The target was reactive intermediate/imine deaminase.

Target sequence: MKKAVIRTEKGFLSPSPLSQAVRAGGLIFISGQVPVDSKTRQVVSEEFAVQTRFVLESLKGIMDAAGGSLSQIVKTTVFLTDMSRFEEMNQIYREYFPEEPPARTCIGVKELPRKSQVEMEAIALE

Starting minibinder sequence: QRRRVADLSPEELRELARRVERDPGNGFNVLLAAVAISRAEGRPFDPRKSAAAYRRNPEFQRLLARYAQ

Backbone model:
């Protein structure tokens, strides 16, 4: 089985040993997107809503680079450092998934990279 | 209110502004430009605005054009 790497500046480009996204087996696997500017390696804002929008725009940018759209995402995993922000995340999230949203897991975690407050990974159809 | 934010050099901000003008549909770059310009202008970023709202904002468009020069 072969895999193909997807790489775009429309999403977070990590210095870590990972691919931003991988196409394999009829699916696209998207690494956790964080609200961090790839060049400065700092969070783009301390505001939770801004961070959430950056992460969702990163998922959109990666799907664009794959030749698809957000409607092809079938699963998301949302990581929050503060679960009291769950409904605020939902309000922004539904702007990006207004119809037939993907399956979702949302969990609270102790810490995310660069003191990010939110991270999202996704699986999409080709 | 002091916060850690992405801090683009003047050259990086100019290139980002030019990239936004060439591809305004890239919401990631629109939001990044909005944050960077707000910092450069000393005005607070409104976290409730979407990329689409910024694209349609005349003051943002004026500032974007200025930084792209």
């Amino acid at each position: 089985m072969k895999k193909a790497v997807i790489r775009t500046e429309k999403g977070f480009l990590s210095p870590s040993p990972l691919s931003q996204a991988v196409r394999a087996g009829g699916l696209i696997f998207i690494s956790g997107q964080v609200p961090v500017d790839s060049k400065t390696r700092q969070v783009v804002s301390e505001e939770f809503a801004v961070q959430t929008r950056f992460v969702l725009e990163s998922l959109k940018g990666i799907m664009d680079a794959a030749g698809g759209s957000l409607s092809q995402i079938v699963k998301t995993t949302v990581f929050l450092t503060d679960m009291s922000r769950f409904e605020e995340m939902n309000q922004i999230y539904r702007e990006y998934f207004p119809e037939e949203p993907p399956a979702r897991t949302c969990i609270g975690v102790k810490e995310l990279p660069r003191k990010s407050q939110v991270e999202m990974e996704a699986i999409a159809l080709e | 209110q002091r916060r850690r934010v992405a801090d683009l050099s003047p050259e990086e901000l100019r290139e980002l502004a030019r990239r936004v003008e060439r591809d305004p549909g890239n919401g990631f770059n629109v939001l990044l430009a909005a944050v960077a310009i707000s910092r450069a202008e000393g005005r607070p970023f409104d976290p409730r605005k979407s990329a689409a709202a910024y694209r349609r904002n005349p003051e943002f468009q004026r500032l974007l054009a200025r930084y792209a020069q």

Every structure and binding outcome here came from computed predictions, with nothing measured.

## Design 1

With D23Q+G27S, predicted affinity fell sharply. Binder D23, in a loop, had grazed target K10, and G27, in helix 2, had grazed target E57. The variant had no reliable placement on the target, leaving no new contacts to inspect. Glycine may have allowed a close approach that even serine hindered, but either edit could have been responsible.

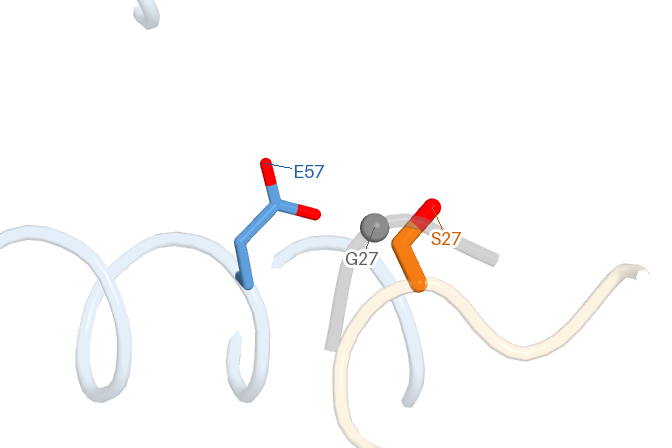
G27S near target E57, with the old side chain gray, the new one orange and target residues blue. Dashes in these pictures mark polar contacts in a single prediction; some don't hold up in repeat predictions, and the text doesn't count them.

## Design 2

R4K+A51N underperformed badly in silico. Loop residue R4 had brushed target Q42 and V43, while A51, in helix 3, had brushed target E57. No convincing complex emerged. Lysine kept the charge and asparagine added polar bulk, but such faint starting contacts explained little.

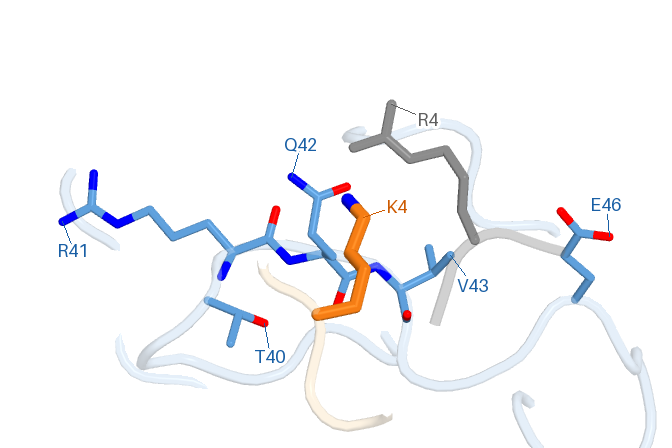
R4K, laid onto the earlier pose, with target T40, R41, Q42, V43 and E46.

## Design 3

R2L+V35M left predicted affinity essentially unchanged. Position 2 traded a glancing contact with target E46 for one with Q42. In helix 2, the longer methionine settled against target V44, which valine had only skimmed. Binder F28 and P47 gained contacts, but A6 lost its backbone hydrogen bond with target V43. Gains and losses perhaps cancelled, and the start remained the working design.

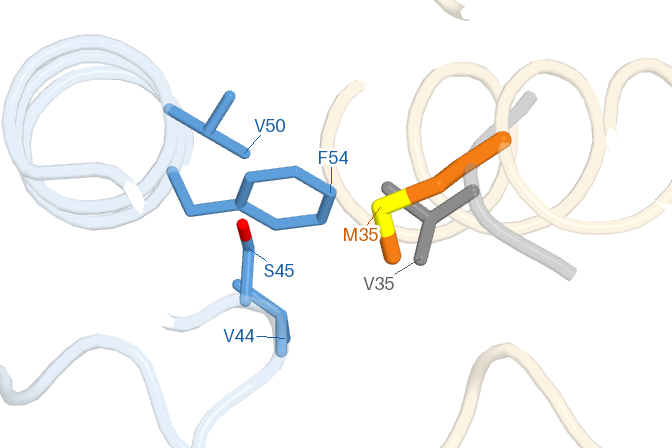
V35M with target V44, S45, V50 and F54.

## Design 4

Predicted affinity dropped steeply for R2T+R3I. In the N-terminal loop, R3 had rested against target E46, with R2 just reaching it. Without them, the binder's position became uncertain. Removing positive charge beside a glutamate was a plausible cause, as was adding two branched side chains.

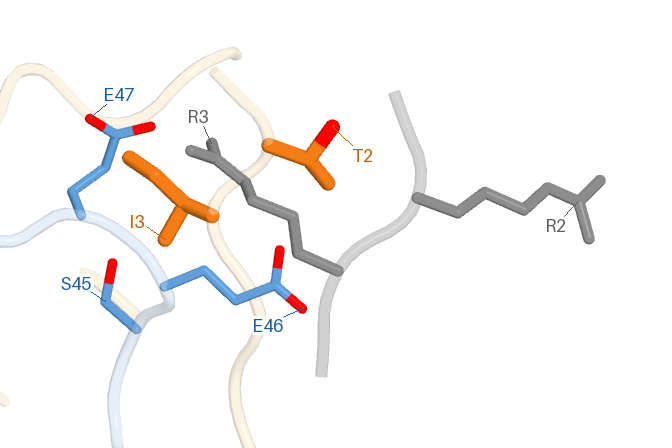
R2T+R3I, laid onto the earlier pose, with target S45, E46 and E47.

## Design 5

R2S+N26K also underperformed by a wide margin in silico, yielding no dependable binding geometry. R2 had been marginal at target E46, whereas loop residue N26 had lain against target K10. Putting a lysine beside that lysine may have caused repulsion, though the edit was not tested alone.

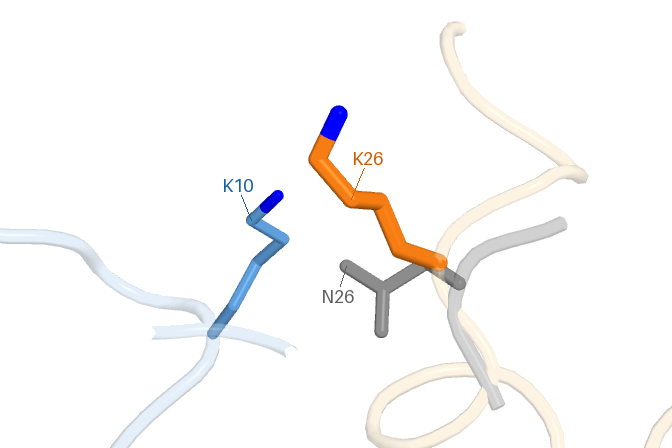
N26K beside target K10.

## Design 6

For R19E+P47R, predicted affinity fell. R19, in helix 1, had sat near the like charge of target K39, so glutamate might have seemed a natural partner. But loop residue P47 had leaned on target V50, and a flexible, charged arginine may have suited that nonpolar spot poorly. No trustworthy pose remained to settle the question.

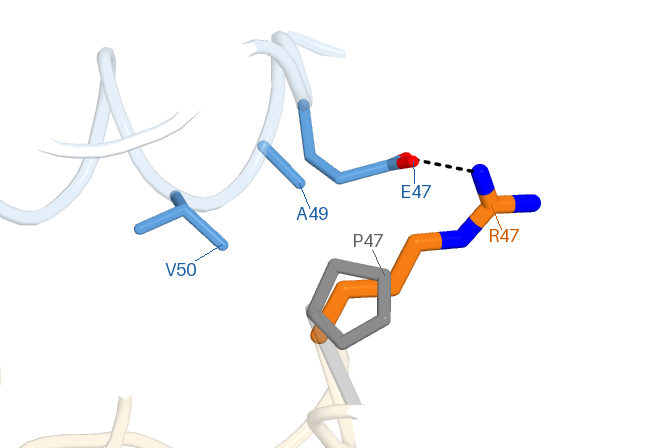
P47R with target E47, A49 and V50.

## Design 7

R19K+F45L performed about as well as the working design in silico. K19 formed a salt bridge with target E9 in place of arginine's awkward proximity to K39. Loop residue L45 met target V50, where phenylalanine had made no lasting contact. Binder F28 and L32 also gained contacts, yet none of this brought a net benefit, and neither edit was kept.

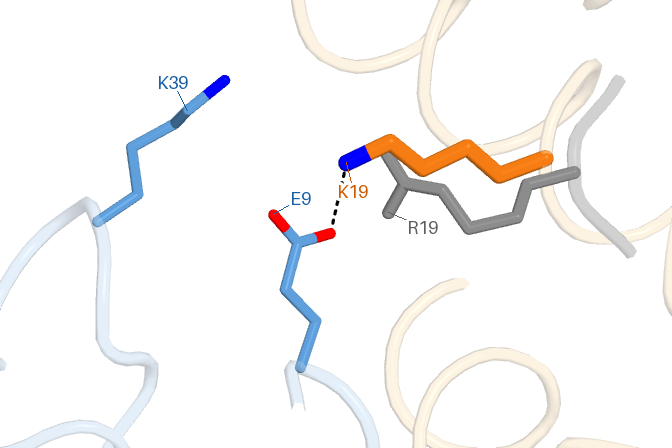
R19K with target E9 and K39.

## Design 8

R2V+G27R sent predicted affinity far down. Light contacts with target E46 and E57, respectively, gave way to an unresolved binding mode. Arginine could in principle have paired with E57, but as with serine, there may have been too little room for a side chain at binder position 27.

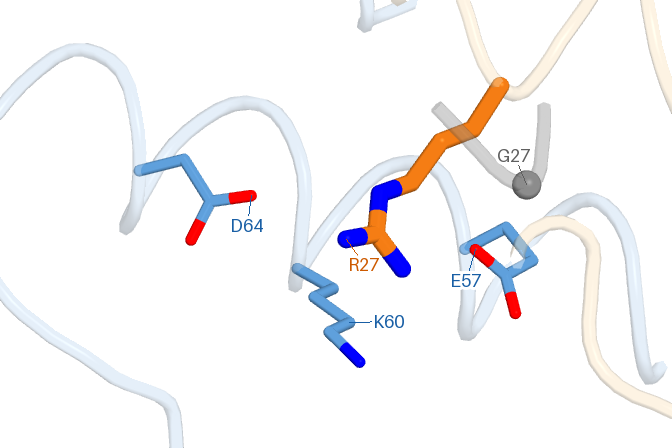
G27R with target E57, K60 and D64.

## Design 9

Predicted affinity held steady with R3S+R4S, which was not carried forward. Binder position 3 gave up its contact with target E46, and both serines merely brushed target Q42. Binder K49 gained a hydrogen bond from its backbone to target R53. These two arginines thus appeared dispensable here, which weakened a simple charge explanation for design 4.

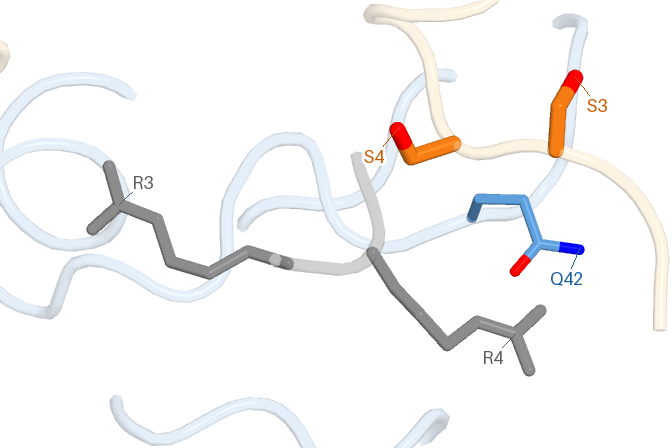
R3S+R4S near target Q42, with the old binder laid onto the new pose.

## Design 10

In silico, R3K+G27L underperformed severely. The binder, which had met target E46 through R3 and grazed E57 through G27, found no well-defined position. Since position 3 had tolerated serine and lysine preserved its charge, crowding by leucine at 27 seemed the likelier cause.

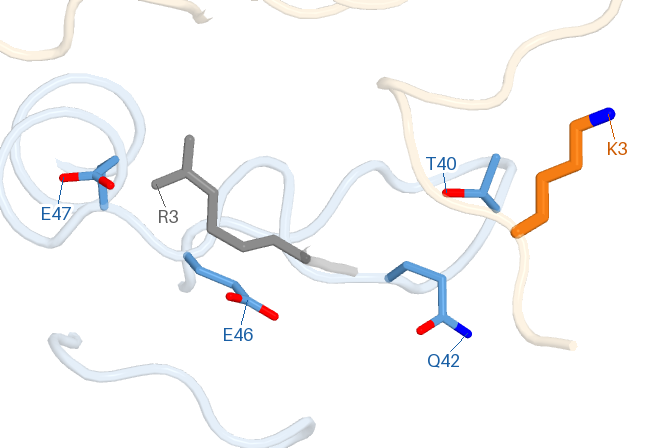
R3K, laid onto the earlier pose, with target T40, Q42, E46 and E47.

## Design 11

With F28P+L32T, predicted affinity rose sharply, and this became the working design. Both edits shrank side chains in helix 2. F28 had contacted target F54, whereas P28 nestled against F54, E57 and S58. T32 kept leucine's contact with target V44 but released F54.

Elsewhere, binder N26 hydrogen-bonded to the backbone of target E9, A51 settled against target E57, and R19 against target K39. Smaller side chains may have let the helix seat more closely, and proline is often comfortable in a helix's first turn. The credit belonged to the pair.

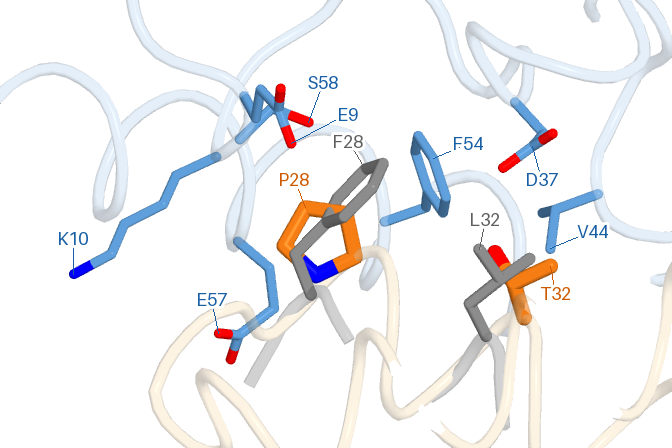
F28P+L32T with target E9, K10, D37, V44, F54, E57 and S58.

## Design 12

R2S+R4S made no appreciable difference to predicted affinity and was set aside. The serines stayed peripheral, as the arginines had been, S2 near target R114 and K115 and S4 near target Q42 and E46. Binder V5 gained a backbone hydrogen bond with target V43 and R19 a salt bridge with target D37, while F45 left target V50. The tail seemed able to rearrange at little cost.

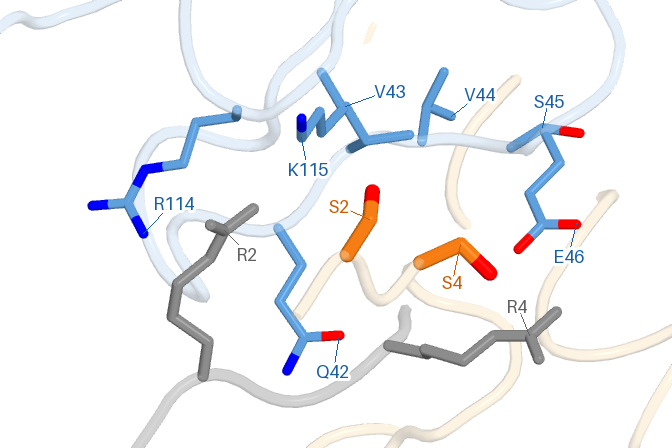
R2S+R4S with target Q42, V43, V44, S45, E46, R114 and K115.

## Design 13

R3S+R18Q matched the working design in silico without replacing it. Serine lost R3's faint contacts with target T40 and Q42, while binder A6 picked up T40. Position 18, in helix 1, stayed clear of the target with either residue, consistent with the flat result.

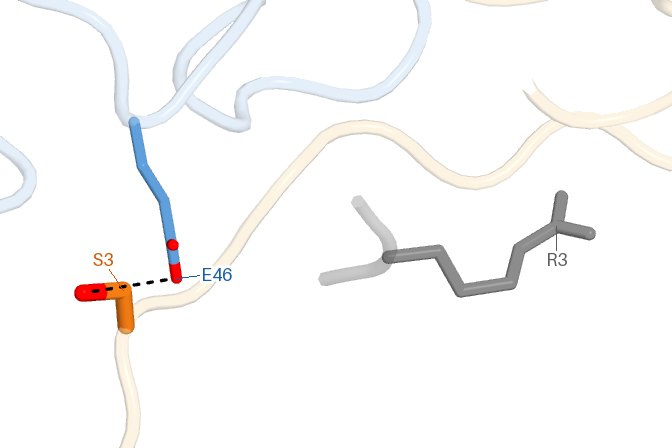
R3S and target E46, with the old binder laid onto the new pose.

## Design 14

Predicted affinity fell a long way with G27N+R48A. Asparagine pressed against target E57 and hydrogen-bonded to it, where glycine had scarcely reached, but binder P28 lost target S58. Loop position 48 kept its hydrogen bond to target R53, which used the binder's backbone. The new bond may have cost the helix its close fit, although losing the arginine could also have mattered.

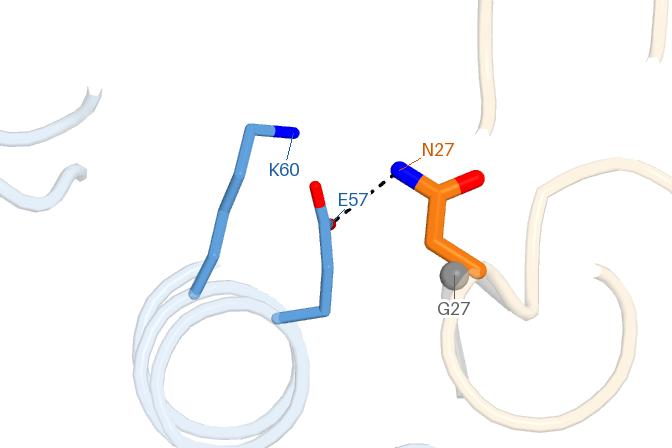
G27N with target E57 and K60.

## Design 15

A6R+F45L outperformed the working design in silico and took its place. A6 had lacked a stable contact, whereas R6 hydrogen-bonded through its backbone to target Q42. L45 only skimmed target V50, which phenylalanine had rested against. Binder V5 gained a backbone hydrogen bond to target E46, L8 met target T40, and R19 exchanged proximity to target K39 for a salt bridge with D37. Better anchoring of the tail may have helped, though neither edit was isolated.

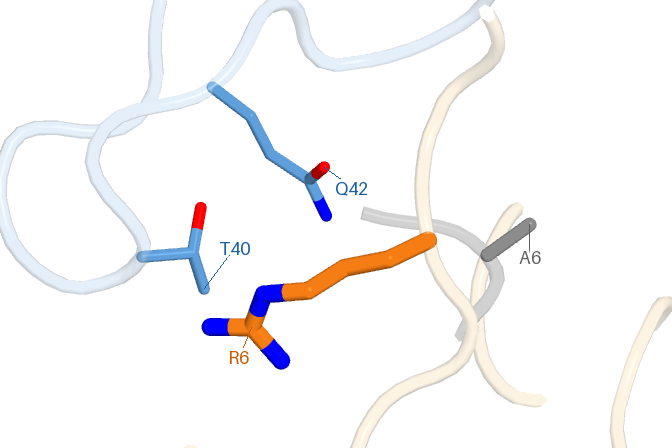
A6R with target T40 and Q42, the old binder laid onto the new pose.

## Design 16

R18Q+R43K raised predicted affinity and became the working design. Neither binder position, 18 in helix 1 or 43 in a loop, engaged the target before or after. Binder R19 lost its salt bridge to target D37 and returned toward K39, while L8 and T32 also lost contacts. The contacts did not explain this gain.

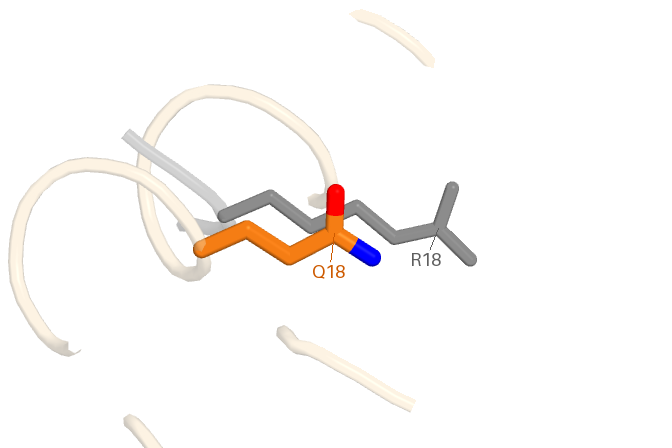
R18Q, with no target residue close enough to be drawn.

## Design 17

R4S+R56A underperformed heavily in silico. Where R4 had grazed target Q42 and E46, S4 made a backbone hydrogen bond with target V43. However, binder V5 and R6 lost their hydrogen bonds to target E46 and Q42, and V5 slipped off Q42. R4S had been tolerated earlier, so it may have disturbed only this newer tail arrangement. Alternatively, R56 in helix 3, though away from the target, may have supported the fold.

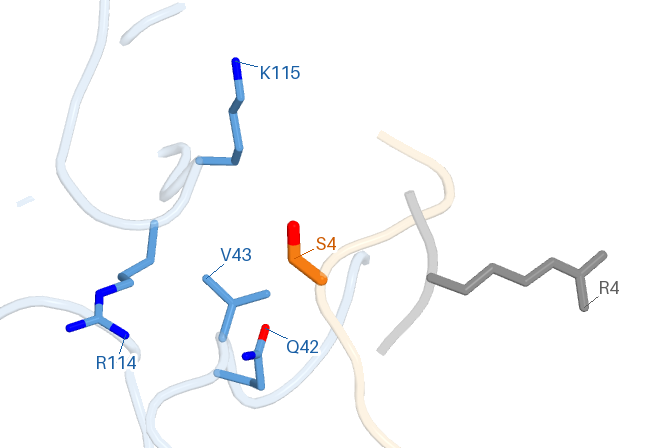
R4S with target Q42, V43, R114 and K115, the old binder laid onto the new pose.

## What the predictions favored

Design 16 was the best overall, carrying A6R+R18Q+F28P+L32T+R43K+F45L. It far outperformed the start in silico, with a confidently modelled interface.

Final sequence: QRRRVRDLSPEELRELAQRVERDPGNGPNVLTAAVAISRAEGKPLDPRKSAAAYRRNPEFQRLLARYAQ

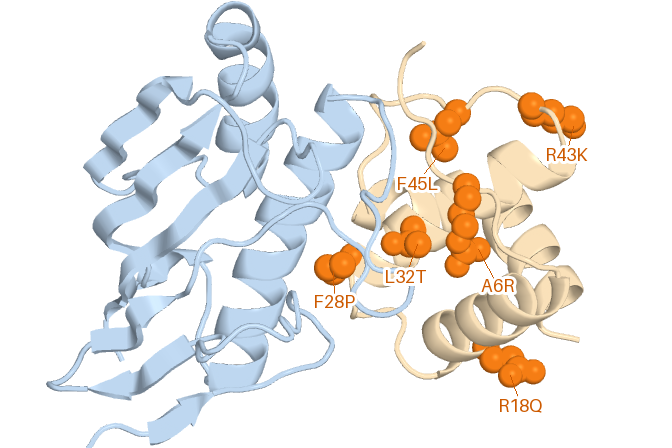
The final complex, with the target pale blue, the binder pale orange and side chains differing from the start as orange spheres.

The predictions favored a compact face on helix 2. Binder P28 lay against target F54, E57 and S58, nonpolar L31 against R53, F54 and E57, and the modest T32 and V35 against V44 and S45. Small A51 and polar N26 flanked this face, meeting target E57 and the E9–K10 loop, respectively.

Around it, backbone hydrogen bonds tied binder V5 and R6 to target E46 and Q42, and binder P47 and R48 to target R53, suggesting that loop shape mattered more there than charge.

The predictions argued most consistently for glycine at binder position 27, since every replacement fared much worse, although always alongside another edit. They also advised caution with lysine at 26, arginine at 47, asparagine at 51, and edits that unsettled the anchored tail. Above all, they favored a close fit around target F54 and E57, while an extra salt bridge or hydrogen bond was no guarantee of higher predicted affinity.